# Side-chain substitutions in a minibinder for a bacterial PIN domain protein

The starting design is a helical minibinder of 74 residues, set against a bacterial PIN domain-containing protein.

Starting design: NLKKMKKKLKKLQKLLEDDDYELDKEEAVELVGIVKELKKNPGSKESQEVLAEAKNALLIAGPITVKVFLKIMQ

Target: MALQEEMTEKIFFDTSAIYTYINRKDPDHRRIKNIVAPFRGKFVITNYIFDEIITLVSARLGHETALYVGSILRNSPQIENIWVTQNDEAEAWKLFVERKDKEYSFTDCTSFVVMRRIGIKKSLALDGHFRQEGFEG

Predicted starting complex, target first:
């Protein structure tokens, strides 16, 4: 009876989409907000995504906003925070080497490895890299 | 008093459907207050869901709410 509620949908939340959600002036903000607002599942991020988003928000929107965003993201009940392990990093490096013509960042490669490890197929991202690697979204 | 917080959060969420709307100071205090209260007593699955929605609303609430949050939660 409760199994359907326990099989919560998970979507990987890439840095680009988090930033677009936060930045109301972004031309894609409304599109991302319309996905986030009704979503009842879990957003998944990694410690690499967290580092990247806090660094970006600090650079673009200032230290106070970065502190605010970080405080909210660290303990949100809707955000599952996945640690990139040493093994994940090793696999991400192999992928980074293998995909030399895809222009993936190393963070992208860690995201792909984590998604495969935990079985997440869906992503929320603004660029085409996740689709190029065969993920949905 | 979860019902009261849910009703107030829905009202704030409706305001924030307008991308140009920024919560005023009273509205910001109210939103931050919901988050603060629910963090103290996470409680049921339902209160966890309200907390998640409130945090999503915080992320888009605007500069007044940033200042209120840092004053209250720090």

The binder's third helix lies across target Y21, Y68, I72 and P77, and its fourth rests against the target helix carrying E64, Y68 and S71. The end of its first helix and the following loop meet target R24, R30 and K33. All structures and binding outcomes here are computed, not measured.

Each step is made from, and compared with, the best design so far. Substitutions always refer to the binder.

## Step 1: L51->V + V66->F

Q: Would the binder be expected to bind better or worse after L51->V + V66->F?

A: Much worse, apparently. L51 in helix 3 rests on target P77, and V66 in helix 4 on target Y68. The variant has no reliable pose. Valine may fall short of the proline, or phenylalanine may crowd the tyrosine. The starting design stays.

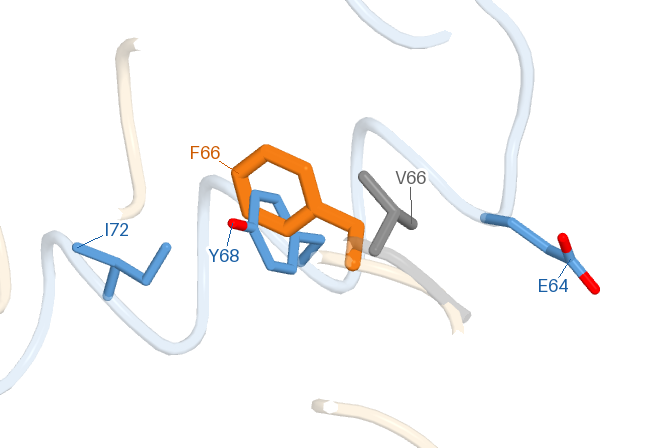
V66->F near target E64, Y68 and I72, with the variant laid onto the earlier pose (old side chain gray, new orange, target blue). Here and below, any dashes link polar atoms that lie close in one sampled model; only those that persist from model to model count as bonds in the text.

## Step 2: Q48->R + F69->Y

Q: What is the predicted binding consequence of Q48->R + F69->Y?

A: Improvement, and a large one. In helix 3, Q48 only grazes target P77, whereas the longer arginine lies against it. In helix 4, Y69 keeps phenylalanine's packing on target Y68 and S71 and adds a hydrogen bond to S71, a natural partner for its hydroxyl. Either gain could be responsible, and both substitutions carry forward.

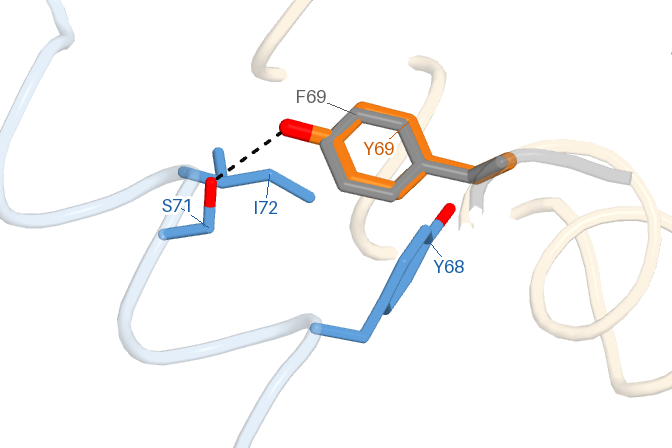
F69->Y beside target Y68, S71 and I72.

## Step 3: D19->Q + V66->L

Q: True or false: the D19->Q + V66->L variant is predicted to bind less tightly than the best design so far.

A: True, by a wide margin. Loop residue D19 forms salt bridges with target R30 and K33, which neutral glutamine cannot make. Leucine also adds bulk where V66 meets target Y68. With no dependable pose, the cause stays uncertain. Neither is kept.

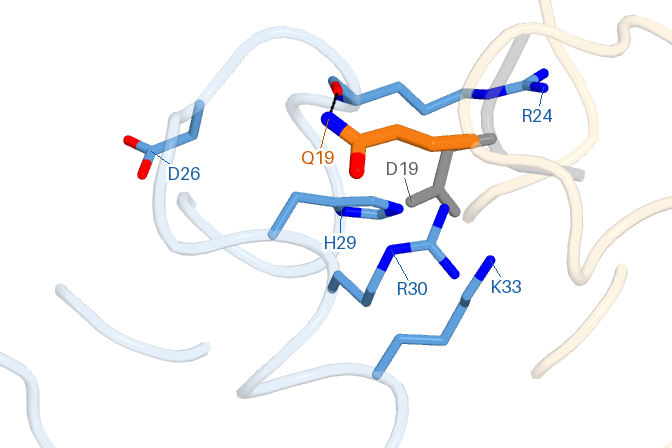
D19->Q among target R24, H29, R30 and K33.

## Step 4: I60->T + L70->F

Q: Is binding expected to get better or worse after I60->T + L70->F?

A: Far worse. T60 in helix 3 keeps isoleucine's contacts with target Y21 and R24. F70 in helix 4 extends leucine's contact with target E64 to L67 and Y68, while binder E17 loses its backbone hydrogen bond to target K33. The contacts do not explain so large a drop, and the pair is discarded.

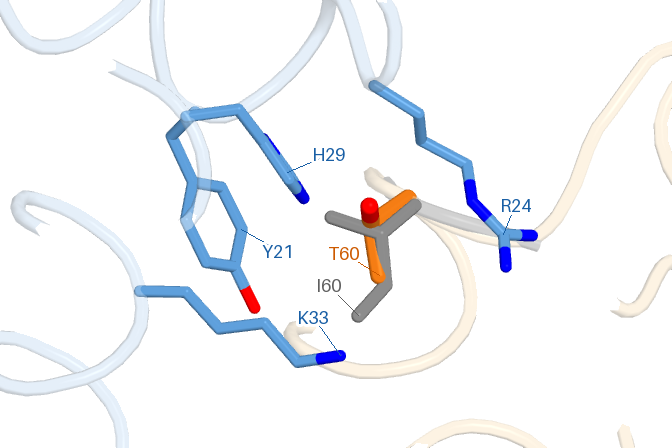
I60->T near target Y21, R24, H29 and K33.

## Step 5: L58->A + I60->L

Q: What verdict describes the modelled effect of L58->A + I60->L on binding?

A: Decline, a steep one. In helix 3, L58 covers target I72 and I60 leans on target Y21. The variant cannot be placed with confidence. Alanine probably leaves hydrophobic surface uncovered, though leucine's different branching at position 60 may also matter. Both are dropped.

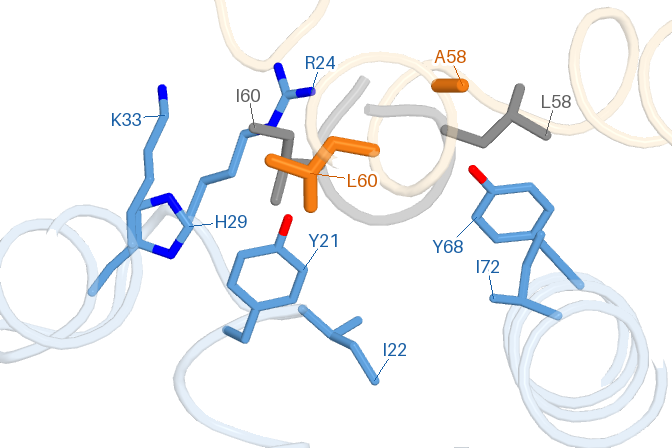
L58->A + I60->L with target Y21, R24, Y68 and I72.

## Step 6: N56->K + I60->F

Q: True or false: N56->K + I60->F weakens predicted binding.

A: False; it is roughly equal. In helix 3, K56 trades asparagine's hydrogen bond to target Q78 for bonds to the backbone of target V36, A37 and F39, but brings positive charge near target R40. F60 spreads beyond target Y21 onto R24, H29 and K33. Binder E17 loses its bond to target K33. Gains and costs may cancel, and the pair is not adopted.

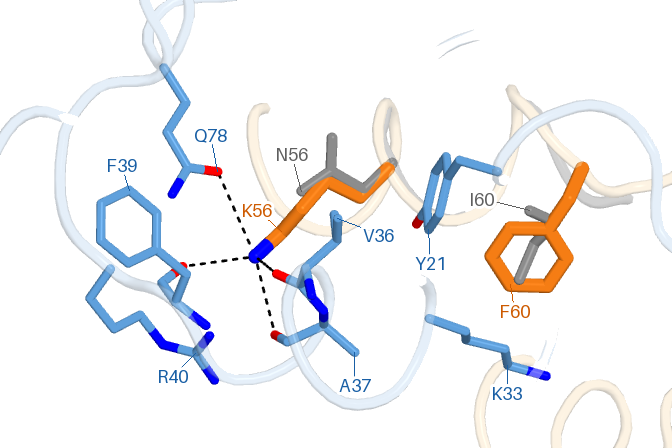
N56->K + I60->F with target Y21, K33, V36, A37, F39, R40 and Q78.

## Step 7: A61->F + Y69->H

Q: Would predicted binding be better or worse after A61->F + Y69->H?

A: Much worse, with no trustworthy pose. A61 in helix 3 only brushes target R24, and there may be no room for a ring. Histidine is shorter than Y69 and may fail to reproduce its packing on target Y68 and its hydrogen bond to target S71. Neither is retained.

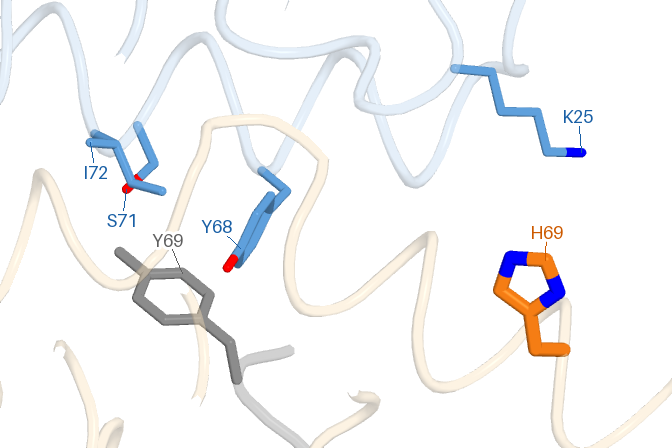
Y69->H near target Y68, S71 and I72, with the variant laid onto the earlier pose.

## Step 8: E17->L + A52->Y

Q: What is E17->L + A52->Y expected to do to binding?

A: Decline, and sharply. At the end of helix 1, L17 loses the backbone hydrogen bond that E17 makes to target K33. In helix 3, A52 fits against target P77 and Q78, but tyrosine keeps only Q78. Binder K55 and L59 also lose contact with target I72 and V69 respectively, suggesting that the helix shifts. The pair is set aside.

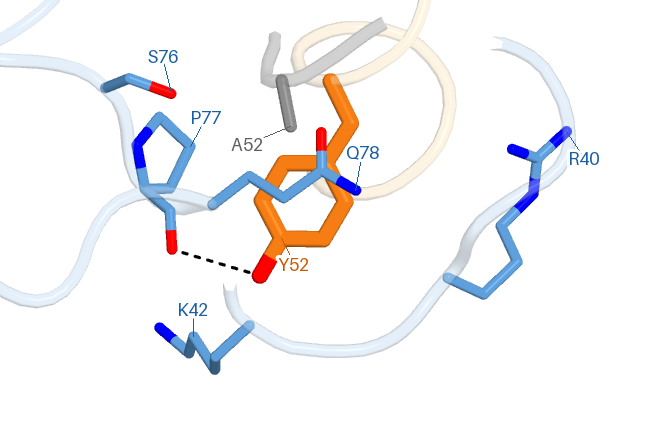
A52->Y beside target R40, P77 and Q78.

## Step 9: K39->Q + L70->N

Q: True or false: the K39->Q + L70->N variant is modelled to bind less tightly than the best design so far.

A: False; it is predicted to bind more tightly. K39 in helix 2 has no steady contact, and glutamine only skims target N75. N70 replaces leucine's packing on target E64 with a hydrogen bond to its backbone, so an amide may suit this spot. Binder E22 gains a salt bridge to target R24, and binder Q74 bonds to the backbone of target L67. The credit cannot be divided, and both substitutions carry forward.

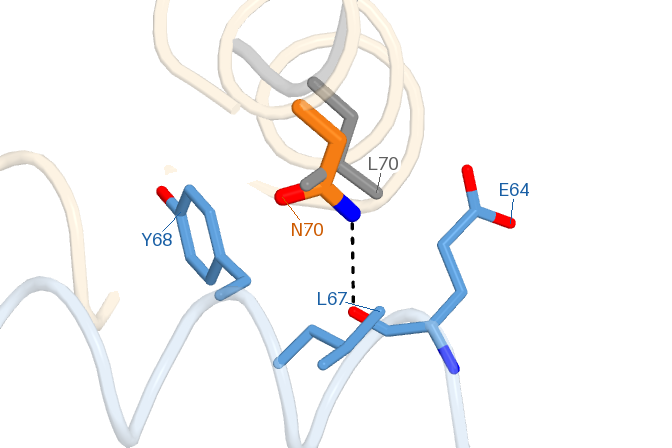
L70->N beside target E64, L67 and Y68.

## Step 10: L51->I + A52->Y

Q: Would the binder be expected to bind better or worse after L51->I + A52->Y?

A: Worse, apparently. I51 touches target P77 as leucine does. Y52 reaches target R40 and P77 as well as Q78, but the binder's E17 and D19 lose contact with target K33 and H29 respectively. Both variants with Y52 fare poorly, hinting that bulk here disturbs the fit, though neither isolates it. Both substitutions are dropped.

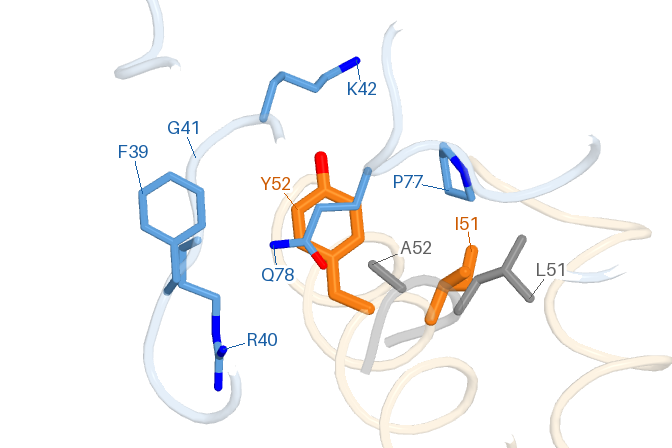
L51->I + A52->Y near target R40, P77 and Q78.

## Step 11: E22->Y + L58->V

Q: What verdict sums up the predicted binding effect of E22->Y + L58->V?

A: Decline, a large one. In the loop, Y22 still lies against target R24 but gives up glutamate's salt bridge. The shorter V58 keeps contact with target I72 and adds packing on target Y68. Binder E17 again loses its bond to target K33. The lost charge pair is a plausible cause, though valine may contribute. Neither is kept.

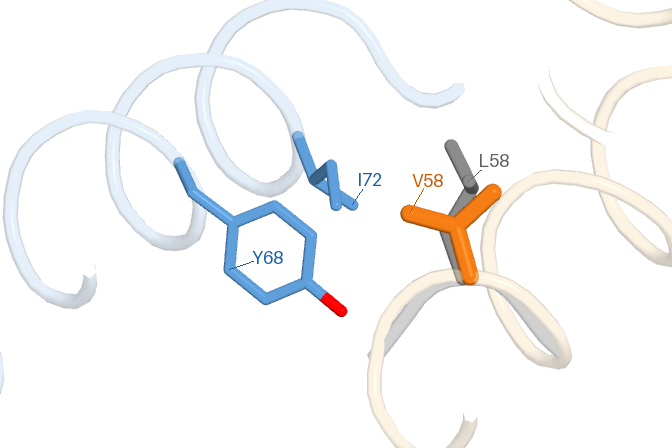
L58->V against target Y68 and I72.

## Step 12: L59->K + T65->R

Q: True or false: L59->K + T65->R weakens predicted binding.

A: True, greatly, and no credible pose emerges. L59 in helix 3 sits among target Y21, V69 and I72, a hydrophobic patch where burying lysine's charge would probably be costly. T65 in helix 4 has only glancing contact with target Y68, and arginine's effect there is unknown. The pair is discarded.

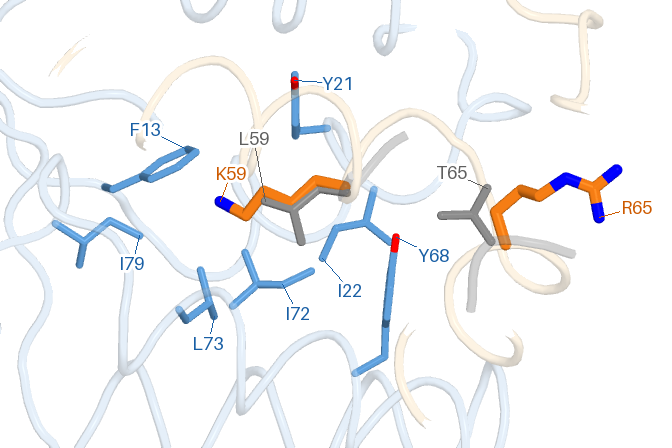
L59->K + T65->R near target Y21, I22, Y68 and I72, with the variant laid onto the earlier pose.

## Step 13: E53->Q + K55->Y

Q: Is binding expected to get better or worse after E53->Q + K55->Y?

A: Far better. In helix 3, Q53 exchanges a salt bridge with target R40 for a hydrogen bond and packing. Y55 touches the same target residues as lysine, I72, N75, S76 and P77, but a broad ring probably covers this uncharged surface better than a flexible, charged chain. Binder R48 also settles against target P77. Neither substitution is tested alone, and both carry forward.

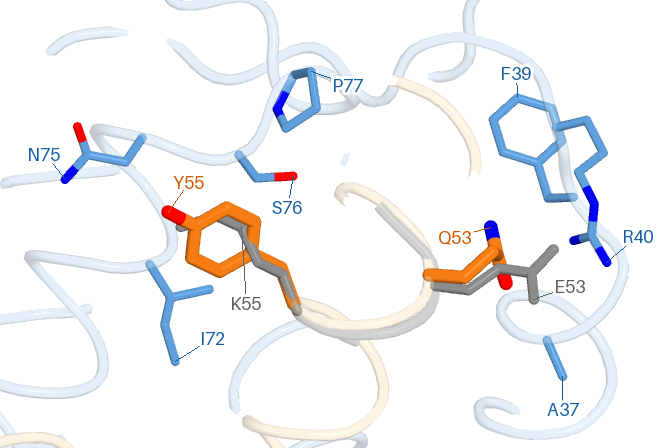
E53->Q + K55->Y with target R40, I72, N75, S76 and P77.

## Step 14: D19->E + V66->A

Q: What is the computed binding consequence of D19->E + V66->A?

A: Decline. E19 keeps the salt bridge to target R30 but loses the one to K33, along with the backbone hydrogen bond to target R24. Aspartate's shorter reach may therefore matter as well as its charge. A66 still touches target Y68, with less surface to offer than valine. Neither is retained.

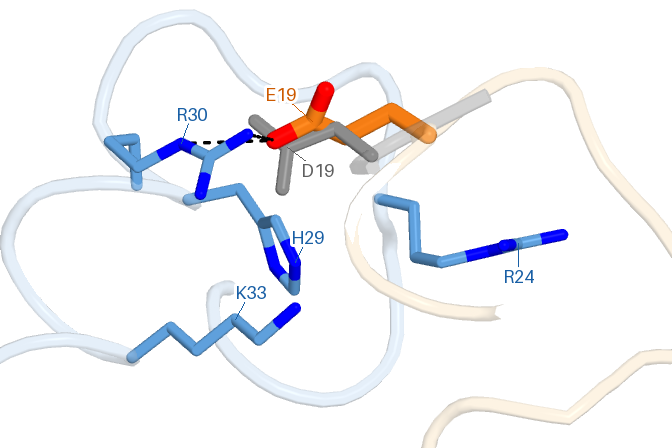
D19->E among target R24, H29, R30 and K33.

## Step 15: E17->Y + L58->M

Q: True or false: the E17->Y + L58->M variant is predicted to bind less tightly than the best design so far.

A: False; the two are about level. Y17 preserves the backbone hydrogen bond to target K33 and adds packing and hydrogen bonds with target R30. M58 keeps leucine's contacts and also packs on target Y68, so a long, unbranched hydrophobic chain seems tolerated. The added contacts bring no net gain, and the pair is not adopted.

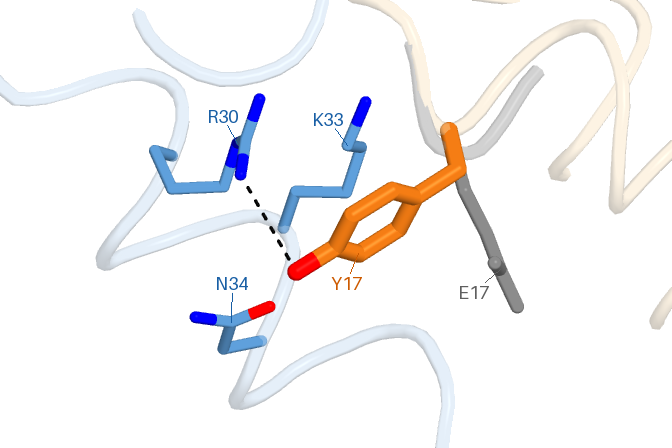
E17->Y beside target R30, K33 and N34.

## Step 16: Q53->I + L58->I

Q: Would predicted binding be better or worse after Q53->I + L58->I?

A: Worse. I53 lies against target R40 but cannot form glutamine's hydrogen bond. I58 keeps target I72 covered and adds packing on target Y68. Isoleucine, like valine, branches close to the backbone and suits a helix less than leucine, so either substitution may be costly. Both are dropped.

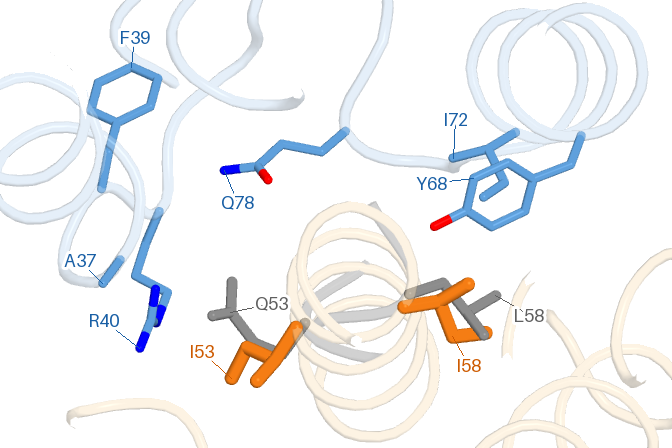
Q53->I + L58->I with target R40, Y68 and I72.

## Step 17: Q53->R + A61->D

Q: What verdict describes the expected effect of Q53->R + A61->D on binding?

A: Decline. R53 replaces the hydrogen bond to target R40 with a likely repulsion between positive charges. Where alanine scarcely meets the target, D61 packs on target I22 and makes backbone hydrogen bonds with I22 and R24. However, binder L58 loses contact with target I72, and binder E17 with target K33. Neither substitution is kept.

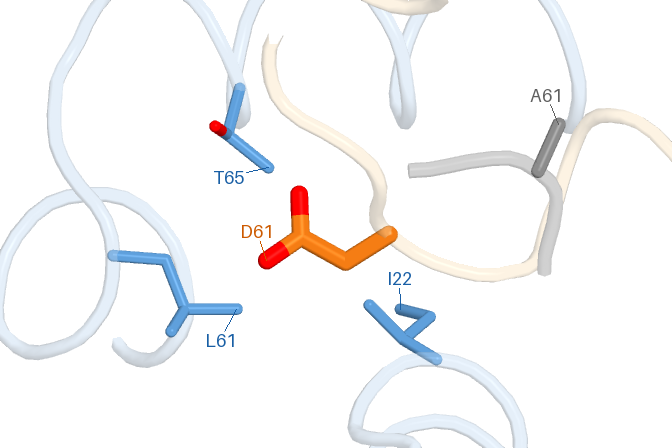
A61->D near target I22, L61 and T65, with the old binder laid onto the new pose.

## The resulting design

The best design overall comes from step 13 and carries K39->Q + Q48->R + E53->Q + K55->Y + F69->Y + L70->N. It has a confidently modelled interface and is predicted to bind far better than the start.

Final design: NLKKMKKKLKKLQKLLEDDDYELDKEEAVELVGIVKELQKNPGSKESREVLAQAYNALLIAGPITVKVYNKIMQ

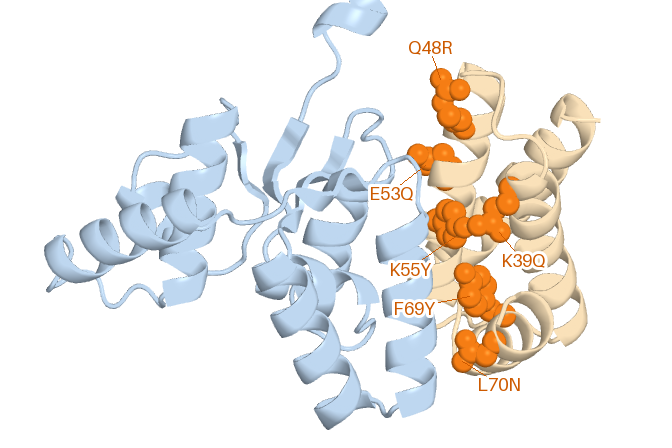
The whole final complex, with the target pale blue, the binder pale orange and side chains that differ from the start as orange spheres.

## What this target wants from a binder

Because substitutions come in pairs, preferences at single positions are inferences. The predictions favor a hydrophobic center on binder helix 3: L59 among target Y21, I22, V69 and I72, leucine or methionine at 58, and isoleucine or perhaps phenylalanine at 60. Around target P77 they favor R48, L51, a small residue at 52 and tyrosine at 55. On helix 4 they favor V66 and Y69 against target Y68.

At the edges, they favor hydrogen-bonding side chains: Q53 to target R40, Y69 to target S71 and N70 to the backbone of target E64. The binder's loop appears to need acids, with D19 facing target R30 and K33, and E22 facing target R24.

The predictions argue against charge at binder position 59, arginine at 53, bulk at 52, short or beta-branched side chains at 58, resizing V66 and removing the loop's salt bridges. Extra contacts alone do not ensure better predicted binding, particularly when established ones are lost elsewhere.